# Side-chain changes in a nanobody designed against a DUF2141 protein

The target is a DUF2141 domain-containing protein from Aliiroseovarius.

Target sequence: MKSIVFSTLLASSLATPAVAETLICTFDVTERHRDWVPAQITLIRDRDYGRDKVSAEIFRKSGKPFIPAKLMLSTDERIRFGFQNIDPSVTNAGGYARRDVGSARYSLTIYSDERPALLKATTKPETLGWSNLKVRFKGECKKK

Starting nanobody, numbered sequentially along the chain: EVQLVESGGGLVQAGGSLRLSCVASGIIVGTSLLAWYRQPPGNERDWVATIVSDVTFYADSVKGRFTVSRDNAKNTLYLQMNSLEPEDTATYYCWDEFRQIWGQGTLVTVSS

The two are predicted to dock like this:
């Protein structure tokens, strides 16, 4: 159970800050999507303040060593995080300004049982008429 | 109150080495998401290295030359910088990502 943050530390007499939990998640991202969908994600849980973060090589190379992760769902069966990669450097006049959000939204779901973790990715095109590309990949997360 | 205090900067010749320290108070270094950044003269701050739960990440420009580490007993974050180049000249900052707090910085100057 991943609830150690809430129950096992409530009796701490030292008021010690909770240990950040780090998970390394690896996904079967196909070659055609590797430039925008990370095949490995480091999820860093900040149990004290809920400032969860993700890091991945493709984001670090674009100057974003940490991306905020929003806790979207936490149940006995699964936990889900949402995060976005928004690239402000892609701004230009007119149409390309819409693509400056040539960014993507990601959803990371981790199950409490043996089901594979899921990474869903959706592009956020600003251009009207462009299809929002949606992909999903299976993987696993391991605590470090 | 959280404080991050960097030290160990100075003047060094190209090819040389320096070790920077960041002494923390008000947080526990071993349970924090800590990073080094640097600001070259006249430029923006650039990410250098991160450590969390003994996992480390490095900017491409410093991989193989710089090593981030920590000493939990001294509550201190380190940056070992080897094979220094003039382009490494910058003020180096310690950063706590969770609390969004900077240290005051320590200047590193690499002469050719």
């Amino acid at each position: 159970m991943k609830s150690i943050v809430f129950s096992t530390l409530l009796a701490s007499s030292l008021a010690t800050p909770a240990v950040a939990e780090t998970l390394i998640c690896t996904f079967d991202v196909t070659e055609r999507h590797r430039d925008w969908v990370p095949a490995q994600i480091t999820l860093i849980r900040d149990r004290d303040y809920g400032r969860d973060k993700v890091s991945a090589e493709i984001f670090r190379k674009s100057g974003k060593p940490f991306i905020p992760a929003k806790l979207m769902l936490s149940t006995d069966e699964r936990i889900r995080f949402g995060f976005q990669n928004i690239d402000p450097s892609v701004t230009n006049a007119g149409g390309y300004a819409r693509r400056d959000v040539g960014s993507a939204r990601y959803s990371l779901t981790i199950y409490s049982d043996e089901r594979p973790a899921l990474l869903k990715a959706t592009t956020k095109p600003e251009t009207l008429g462009w299809s929002n590309l949606k992909v999903r990949f299976k993987g696993e997360c391991k605590k470090k | 109150e959280v404080q991050l205090v960097e030290s160990g900067g100075g003047l060094v010749q190209a090819g040389g080495s320096l070790r920077l320290s960041c002494v923390a108070s008000g947080i526990i270094v071993g349970t924090s998401l800590l990073a080094w950044y640097r600001q070259p003269p006249g430029n923006e701050r650039d990410w250098v290295a991160t450590i969390v739960s003994d996992v480390t990440f490095y900017a491409d420009s410093v991989k193989g030359r710089f090593t981030v580490s920590r000493d939990n007993a001294k509550n201190t974050l380190y940056l070992q910088m080897n094979s220094l180049e003039p382009e490494d000249t910058a003020t180096y900052y310690c950063w706590d990502e969770f609390r969004q707090i900077w240290g005051q910085g320590t200047l590193v100057t690499v002469s050719s």

All structures and binding effects described here are inferred by computation, and none has been observed experimentally.

## Valine in place of Phe57

With valine in place of Phe57, in the binder's CDR2, the mutant ranks far worse than the starting design. The phenylalanine rests against the target's Thr42 and Arg60, whereas the mutant cannot be positioned reliably on the target. Valine is also hydrophobic, but its short, branched side chain may not reach this surface.

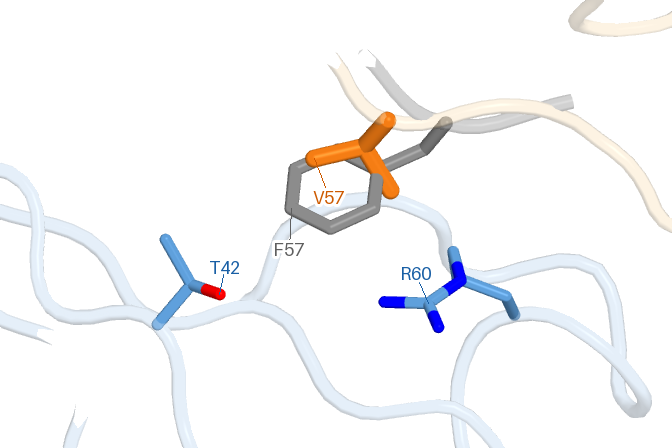
Valine (orange) in place of Phe57 (gray), with the target's Thr42 and Arg60 (blue). Dashes in these pictures mark polar contacts in a single prediction; the text follows the consensus of the predictions, so the two can differ.

## Leucine in place of Thr31

Leucine in place of Thr31, in CDR1, leaves predicted binding essentially unchanged. Threonine lies against the target's Val19, while leucine only grazes Ala18, Val19 and Ala20. The added hydrophobic surface seems to find little to cover, and the starting design is kept.

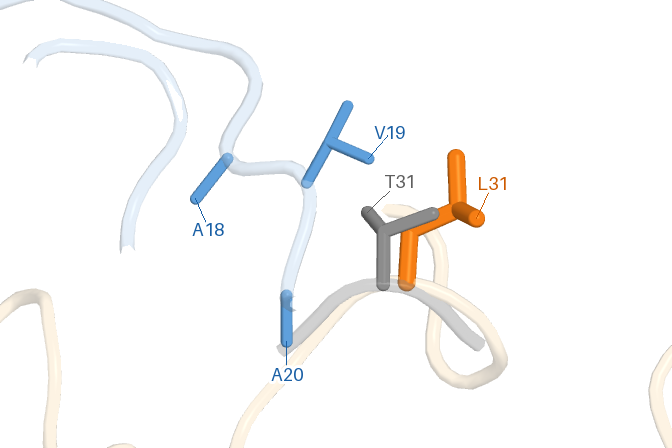
Leucine in place of Thr31, with the target's Ala18, Val19 and Ala20.

## Arginine in place of Thr31

Arginine in place of Thr31 gives weaker predicted binding. It keeps the contact with the target's Val19, but that nonpolar neighbor offers nothing to its charge. Elsewhere, the salt bridge between the binder's framework Asp60 and the target's Lys61 disappears, which may also contribute.

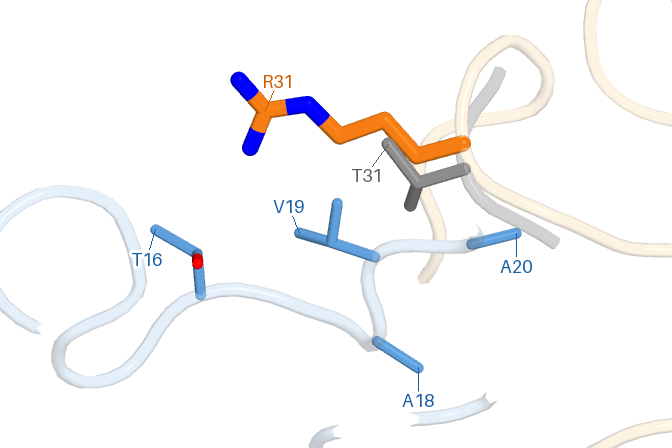
Arginine in place of Thr31, with the target's Thr16, Ala18, Val19 and Ala20.

## Alanine in place of Phe57 and Glu97

A mutant with alanine in place of both Phe57 and the CDR3 residue Glu97 ranks far worse. No dependable model of the complex emerges. The changes remove the ring that meets the target's Thr42 and Arg60, along with a glutamate that touches its Phe66 and forms a salt bridge with its Lys53. Their separate costs are unknown.

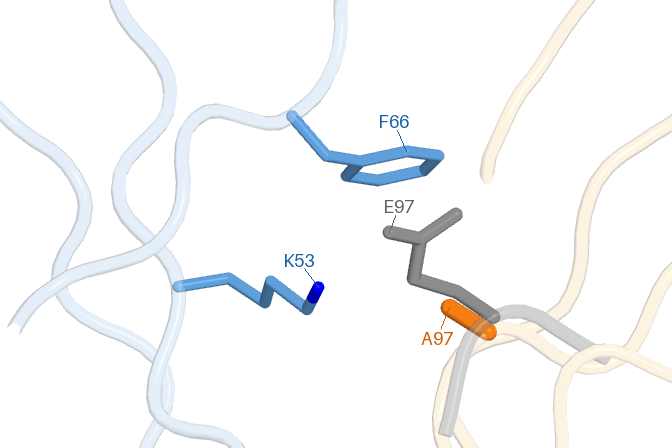
Alanine in place of Glu97, laid onto the earlier design's pose, with the target's Lys53 and Phe66.

## Phenylalanine in place of Leu33 and histidine in place of Phe98

With phenylalanine in place of Leu33 in CDR1 and histidine in place of Phe98 in CDR3, the mutant ranks better and becomes the best design so far. Phe33 meets the same target residues as leucine, Ile44, Lys53 and Phe66, and its broader face may cover them more fully. His98 gives up the old ring's contacts with the target's Ala20 and Ile44, but hydrogen-bonds to Asp46, leans on Tyr49 and retains a backbone hydrogen bond to Arg51.

Other binder residues adjust: Phe57 now reaches the target's Ser55 and Phe66, while Glu97 leaves Phe66 and gains a backbone hydrogen bond to Arg51. Neither change can be credited alone, and both are carried forward.

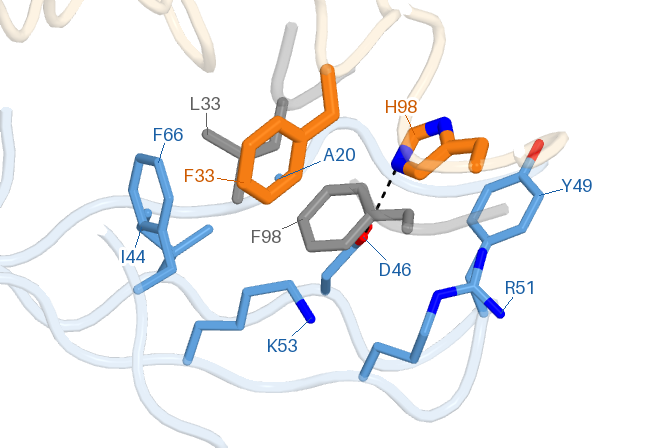
Phenylalanine in place of Leu33 and histidine in place of Phe98, with the target's Ala20, Ile44, Asp46, Tyr49, Arg51, Lys53 and Phe66.

## Leucine in place of Phe57

Predicted binding is stronger with leucine in place of Phe57, and this mutant becomes the best design so far. Phenylalanine spans the target's Thr42, Ser55, Arg60 and Phe66, while leucine keeps only Phe66. The binder's Glu97 also loses its close packing with the target's Lys53. These losses do not explain the gain, though leucine may fit more easily than a rigid ring while reaching farther than valine.

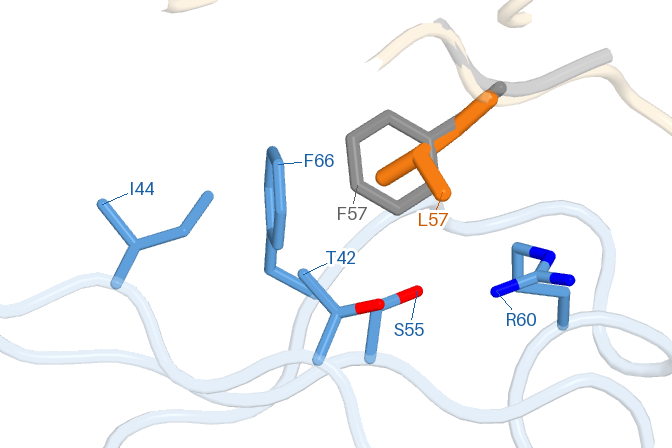
Leucine in place of Phe57, with the target's Thr42, Ile44, Ser55, Arg60 and Phe66.

## Tryptophan in place of Thr31

Tryptophan in place of Thr31 ranks worse than the best design so far. The indole keeps the contact with the target's Val19 and extends to Thr16, so the contacts alone do not account for the decline. Together with the arginine result, it suggests that very large side chains are awkward here.

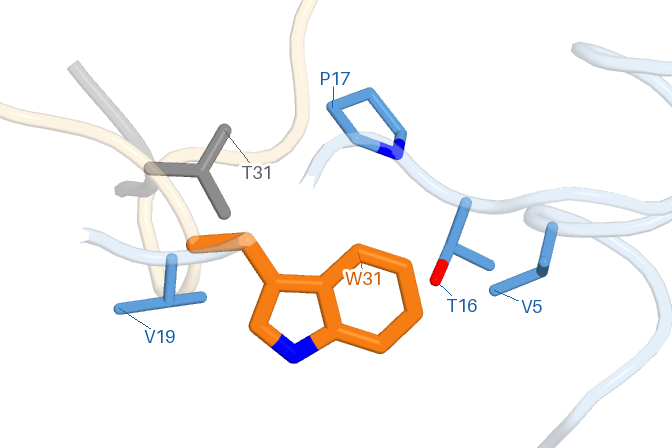
Tryptophan in place of Thr31, with the target's Val5, Thr16, Pro17 and Val19.

## Aspartate in place of Val55

Aspartate in place of Val55, in CDR2, makes predicted binding much weaker. Like valine, it sits against the target's Thr22 and Lys144, and it adds a hydrogen bond to Thr22. No salt bridge to the lysine appears, however, so the cost of drawing a carboxylate out of water may go unpaid.

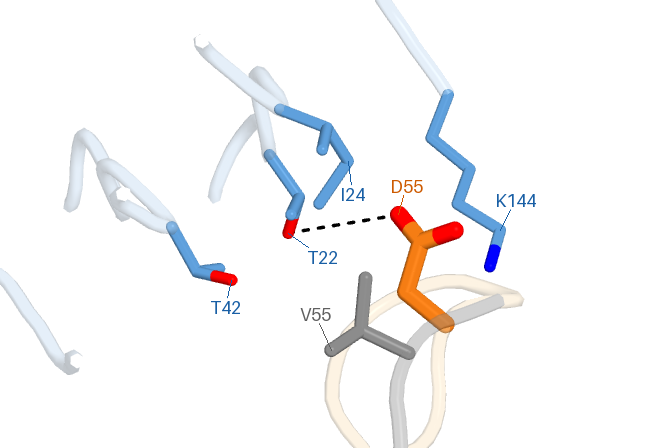
Aspartate in place of Val55, with the target's Thr22, Ile24, Thr42 and Lys144.

## Glutamine in place of Glu97

The mutant with glutamine in place of Glu97 ranks far worse. Glutamate makes a backbone hydrogen bond to the target's Arg51, while glutamine only brushes Arg51 and Lys53. Because the side chains are similar in shape, the likely cause is the loss of negative charge beside these basic residues.

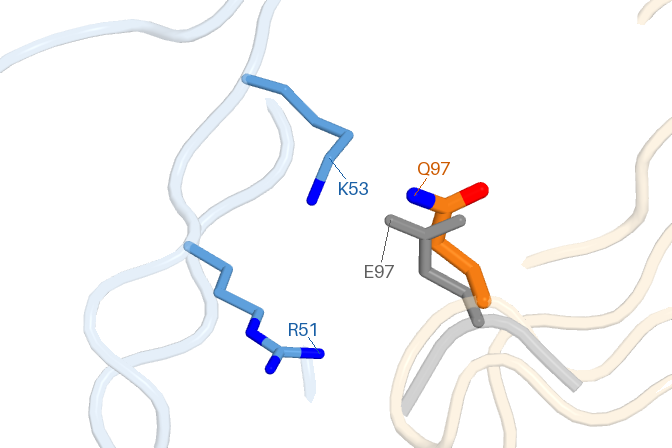
Glutamine in place of Glu97, with the target's Arg51 and Lys53.

## Isoleucine in place of Val55

Predicted binding is weaker with isoleucine in place of Val55. It retains the target's Thr22 and Lys144 and reaches Ile24, but the binder's Ser53 loses its hydrogen bond to the backbone of the target's Ala20. The extra carbon may nudge CDR2 out of position.

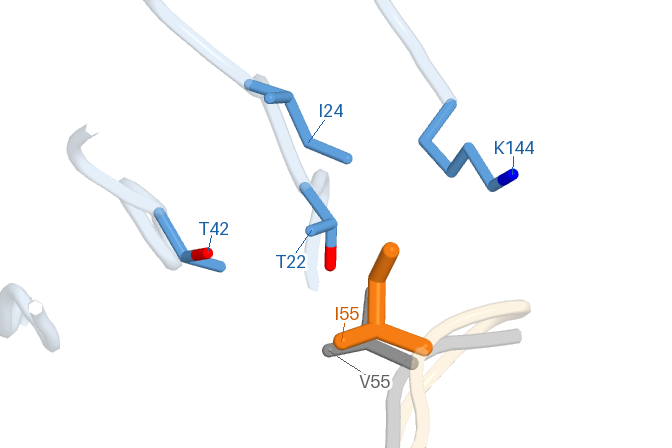
Isoleucine in place of Val55, with the target's Thr22, Ile24, Thr42 and Lys144.

## Glycine in place of Ser32 and serine in place of Phe33

Glycine in place of Ser32 and serine in place of Phe33, both in CDR1, yield a mutant that ranks far worse. Position 32 loses a faint contact with the target's Val19. Position 33 withdraws from Ile44 and Phe66 and hardly reaches Lys53. New contacts, from the binder's Glu97 to the target's Lys53 and from His98 to its Asp48, do not compensate. Losing the ring is the more plausible cause, but glycine may also loosen the loop, and the two are not separated.

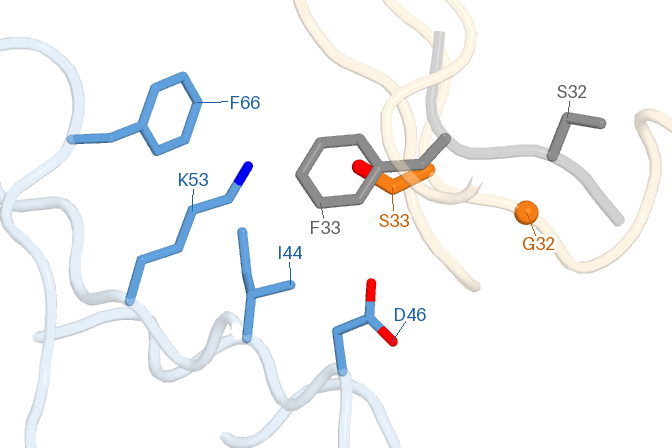
Glycine in place of Ser32 and serine in place of Phe33, with the target's Ile44, Asp46, Lys53 and Phe66.

## Isoleucine in place of Ser53

With isoleucine in place of Ser53, in CDR2, predicted binding is much weaker. Serine hydrogen-bonds to the backbone of the target's Ala20, whereas isoleucine merely presses against that residue. A hydrocarbon side chain probably leaves the backbone group covered but without a partner.

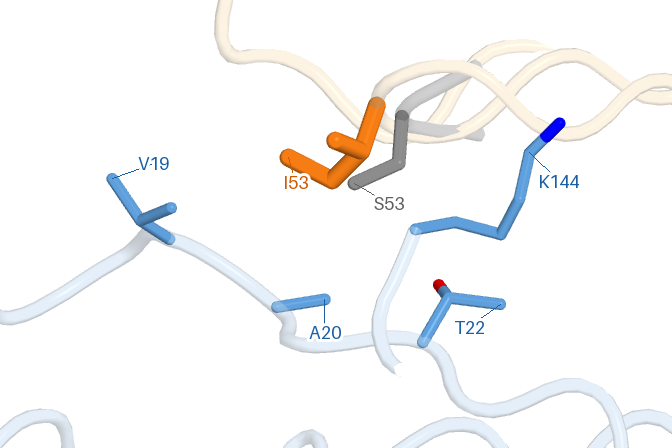
Isoleucine in place of Ser53, with the target's Val19, Ala20, Thr22 and Lys144.

## Histidine in place of Leu57

Histidine in place of Leu57 ranks far worse. Leucine lies against the target's Phe66, while the mutant has no trustworthy binding position. Since phenylalanine is tolerated here, histidine's polarity is a likelier obstacle than its ring.

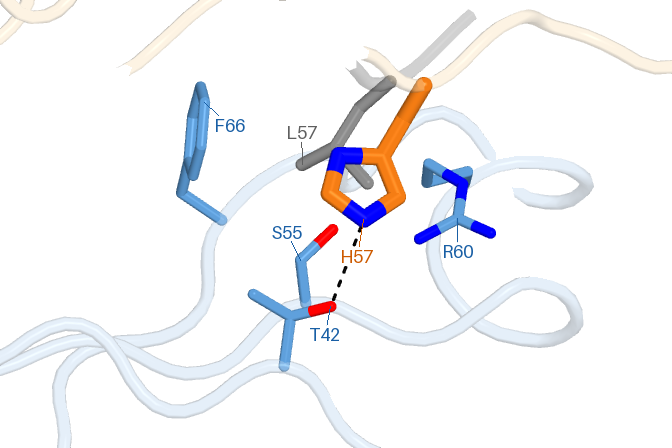
Histidine in place of Leu57, with the target's Thr42, Ser55, Arg60 and Phe66.

## Leucine in place of Val52

Leucine in place of Val52, in CDR2, gives much weaker predicted binding. Valine only skims the target's Thr22 and Ile44, while leucine makes fuller contact with Val19, Ala20 and Ile44. The added contact does not explain the result, although the longer side chain may crowd the loop.

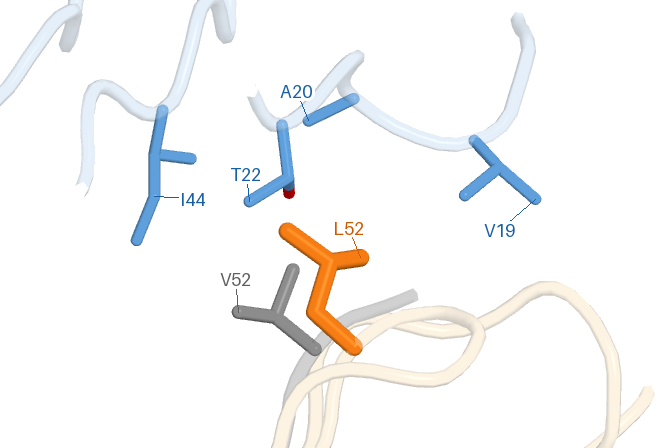
Leucine in place of Val52, with the target's Val19, Ala20, Thr22 and Ile44.

## Asparagine in place of Ser53

Asparagine in place of Ser53 ranks better, making this mutant the best design so far. It preserves the hydrogen bond to the backbone of the target's Ala20 and adds both a hydrogen bond and close contact with Thr22. An amide can donate and accept hydrogen bonds, which plausibly lets it bridge these partners as isoleucine cannot. The binder's Val52 settles against the target's Thr22 and Asp54 against its Lys144, though Thr31 parts from Val19.

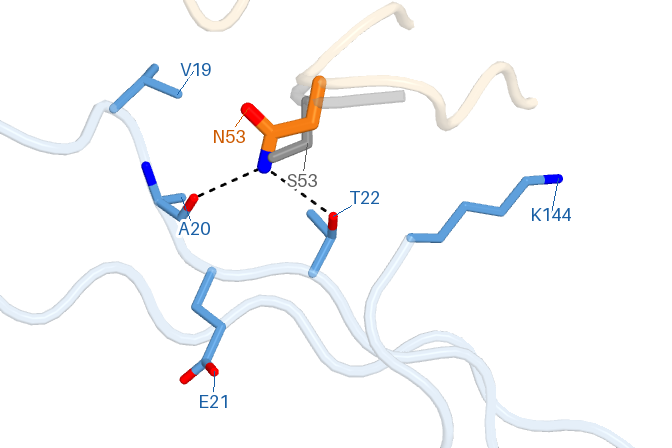
Asparagine in place of Ser53, with the target's Val19, Ala20, Glu21, Thr22 and Lys144.

## Asparagine in place of Leu57

With asparagine in place of Leu57, the mutant ranks far worse, and its placement on the target becomes uncertain. Asparagine is close to leucine in size but polar, which suggests that the contact with the target's Phe66 needs a hydrophobic side chain.

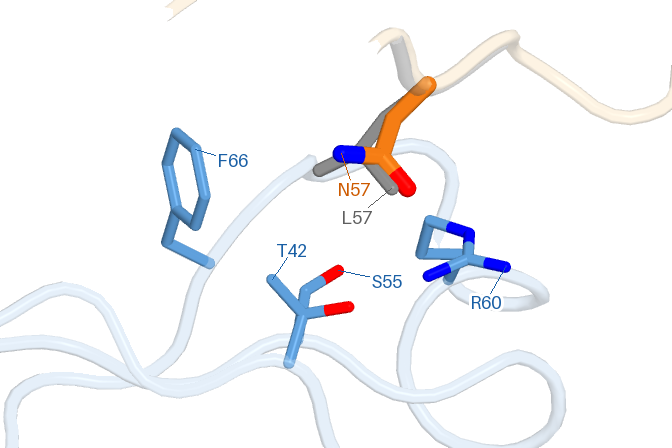
Asparagine in place of Leu57, laid onto the earlier design's pose, with the target's Thr42, Ser55, Arg60 and Phe66.

## Serine in place of His98

Serine in place of His98 ranks about level with the best design so far, so histidine stays. Both hydrogen-bond to the target's Asp46 and touch Tyr49, suggesting that the polar group matters more than the ring. Serine loses Val19 but makes a backbone hydrogen bond to Arg51. Elsewhere, the binder's Thr31 engages the target's Ala18 and Val19, Phe33 leaves Phe66, and Trp47 trades Lys64 for Phe66.

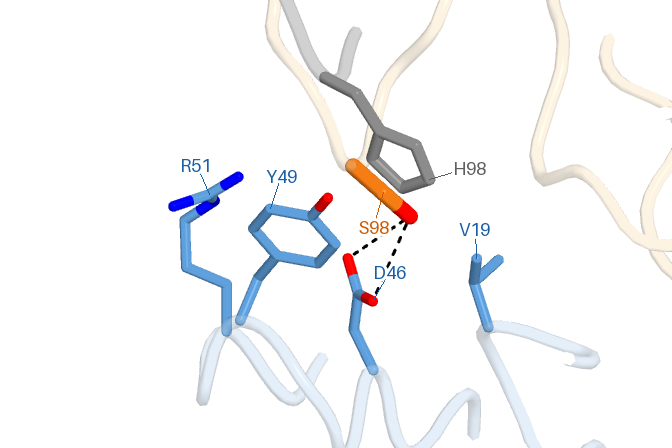
Serine in place of His98, with the target's Val19, Asp46, Tyr49 and Arg51.

## Asparagine in place of Tyr58

Predicted binding hardly moves with asparagine in place of Tyr58, in CDR2, and the change is not kept. Tyrosine scarcely meets the target's Arg60, while the mutant forms a backbone hydrogen bond to it. The binder's Leu57 gains contact with the target's Ser55, and Asp60 with its Lys61, to no evident benefit. This side chain appears peripheral.

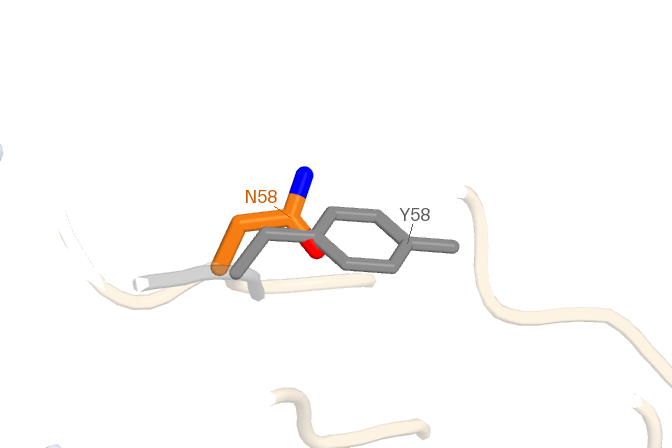
Asparagine in place of Tyr58, with no target residue near enough to be drawn.

## What the target wants from a binder

The best design overall carries Phe33, Asn53, Leu57 and His98. It ranks far better than the start, and its interface is predicted with confidence.

Final sequence: EVQLVESGGGLVQAGGSLRLSCVASGIIVGTSFLAWYRQPPGNERDWVATIVNDVTLYADSVKGRFTVSRDNAKNTLYLQMNSLEPEDTATYYCWDEHRQIWGQGTLVTVSS

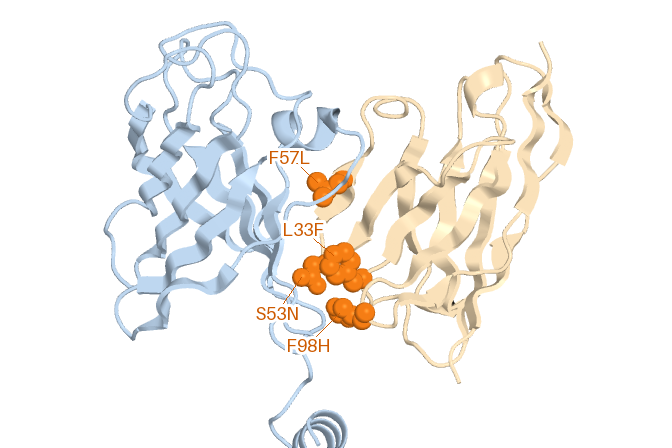
The final complex, with the target in pale blue, the binder in pale orange and side chains that differ from the start as orange spheres.

The predictions favor hydrophobic cover over the target's Ile44 and Phe66. Phenylalanine at binder position 33 meets both, though it is introduced only alongside His98. Position 57 prefers leucine against Phe66 and tolerates phenylalanine, while valine, histidine and asparagine all undermine the modelled complex.

Around this patch, the predictions favor matched polar groups: asparagine at binder position 53 for the target's Thr22 and Ala20 backbone, glutamate at 97 for a salt bridge with its Lys53, and histidine or serine at 98 for its Asp46. The binder's Trp47, Thr50 and Asp60 also meet the target, near Arg60, Phe66 and Lys61 respectively, but their importance is untested.

Compact valines are preferred at binder positions 52 and 55. The changes to avoid are extra bulk at either, a negative charge at 55, arginine or tryptophan at 31, a hydrocarbon side chain at 53 and loss of the charge at 97. On this target, more contact does not by itself mean stronger predicted binding.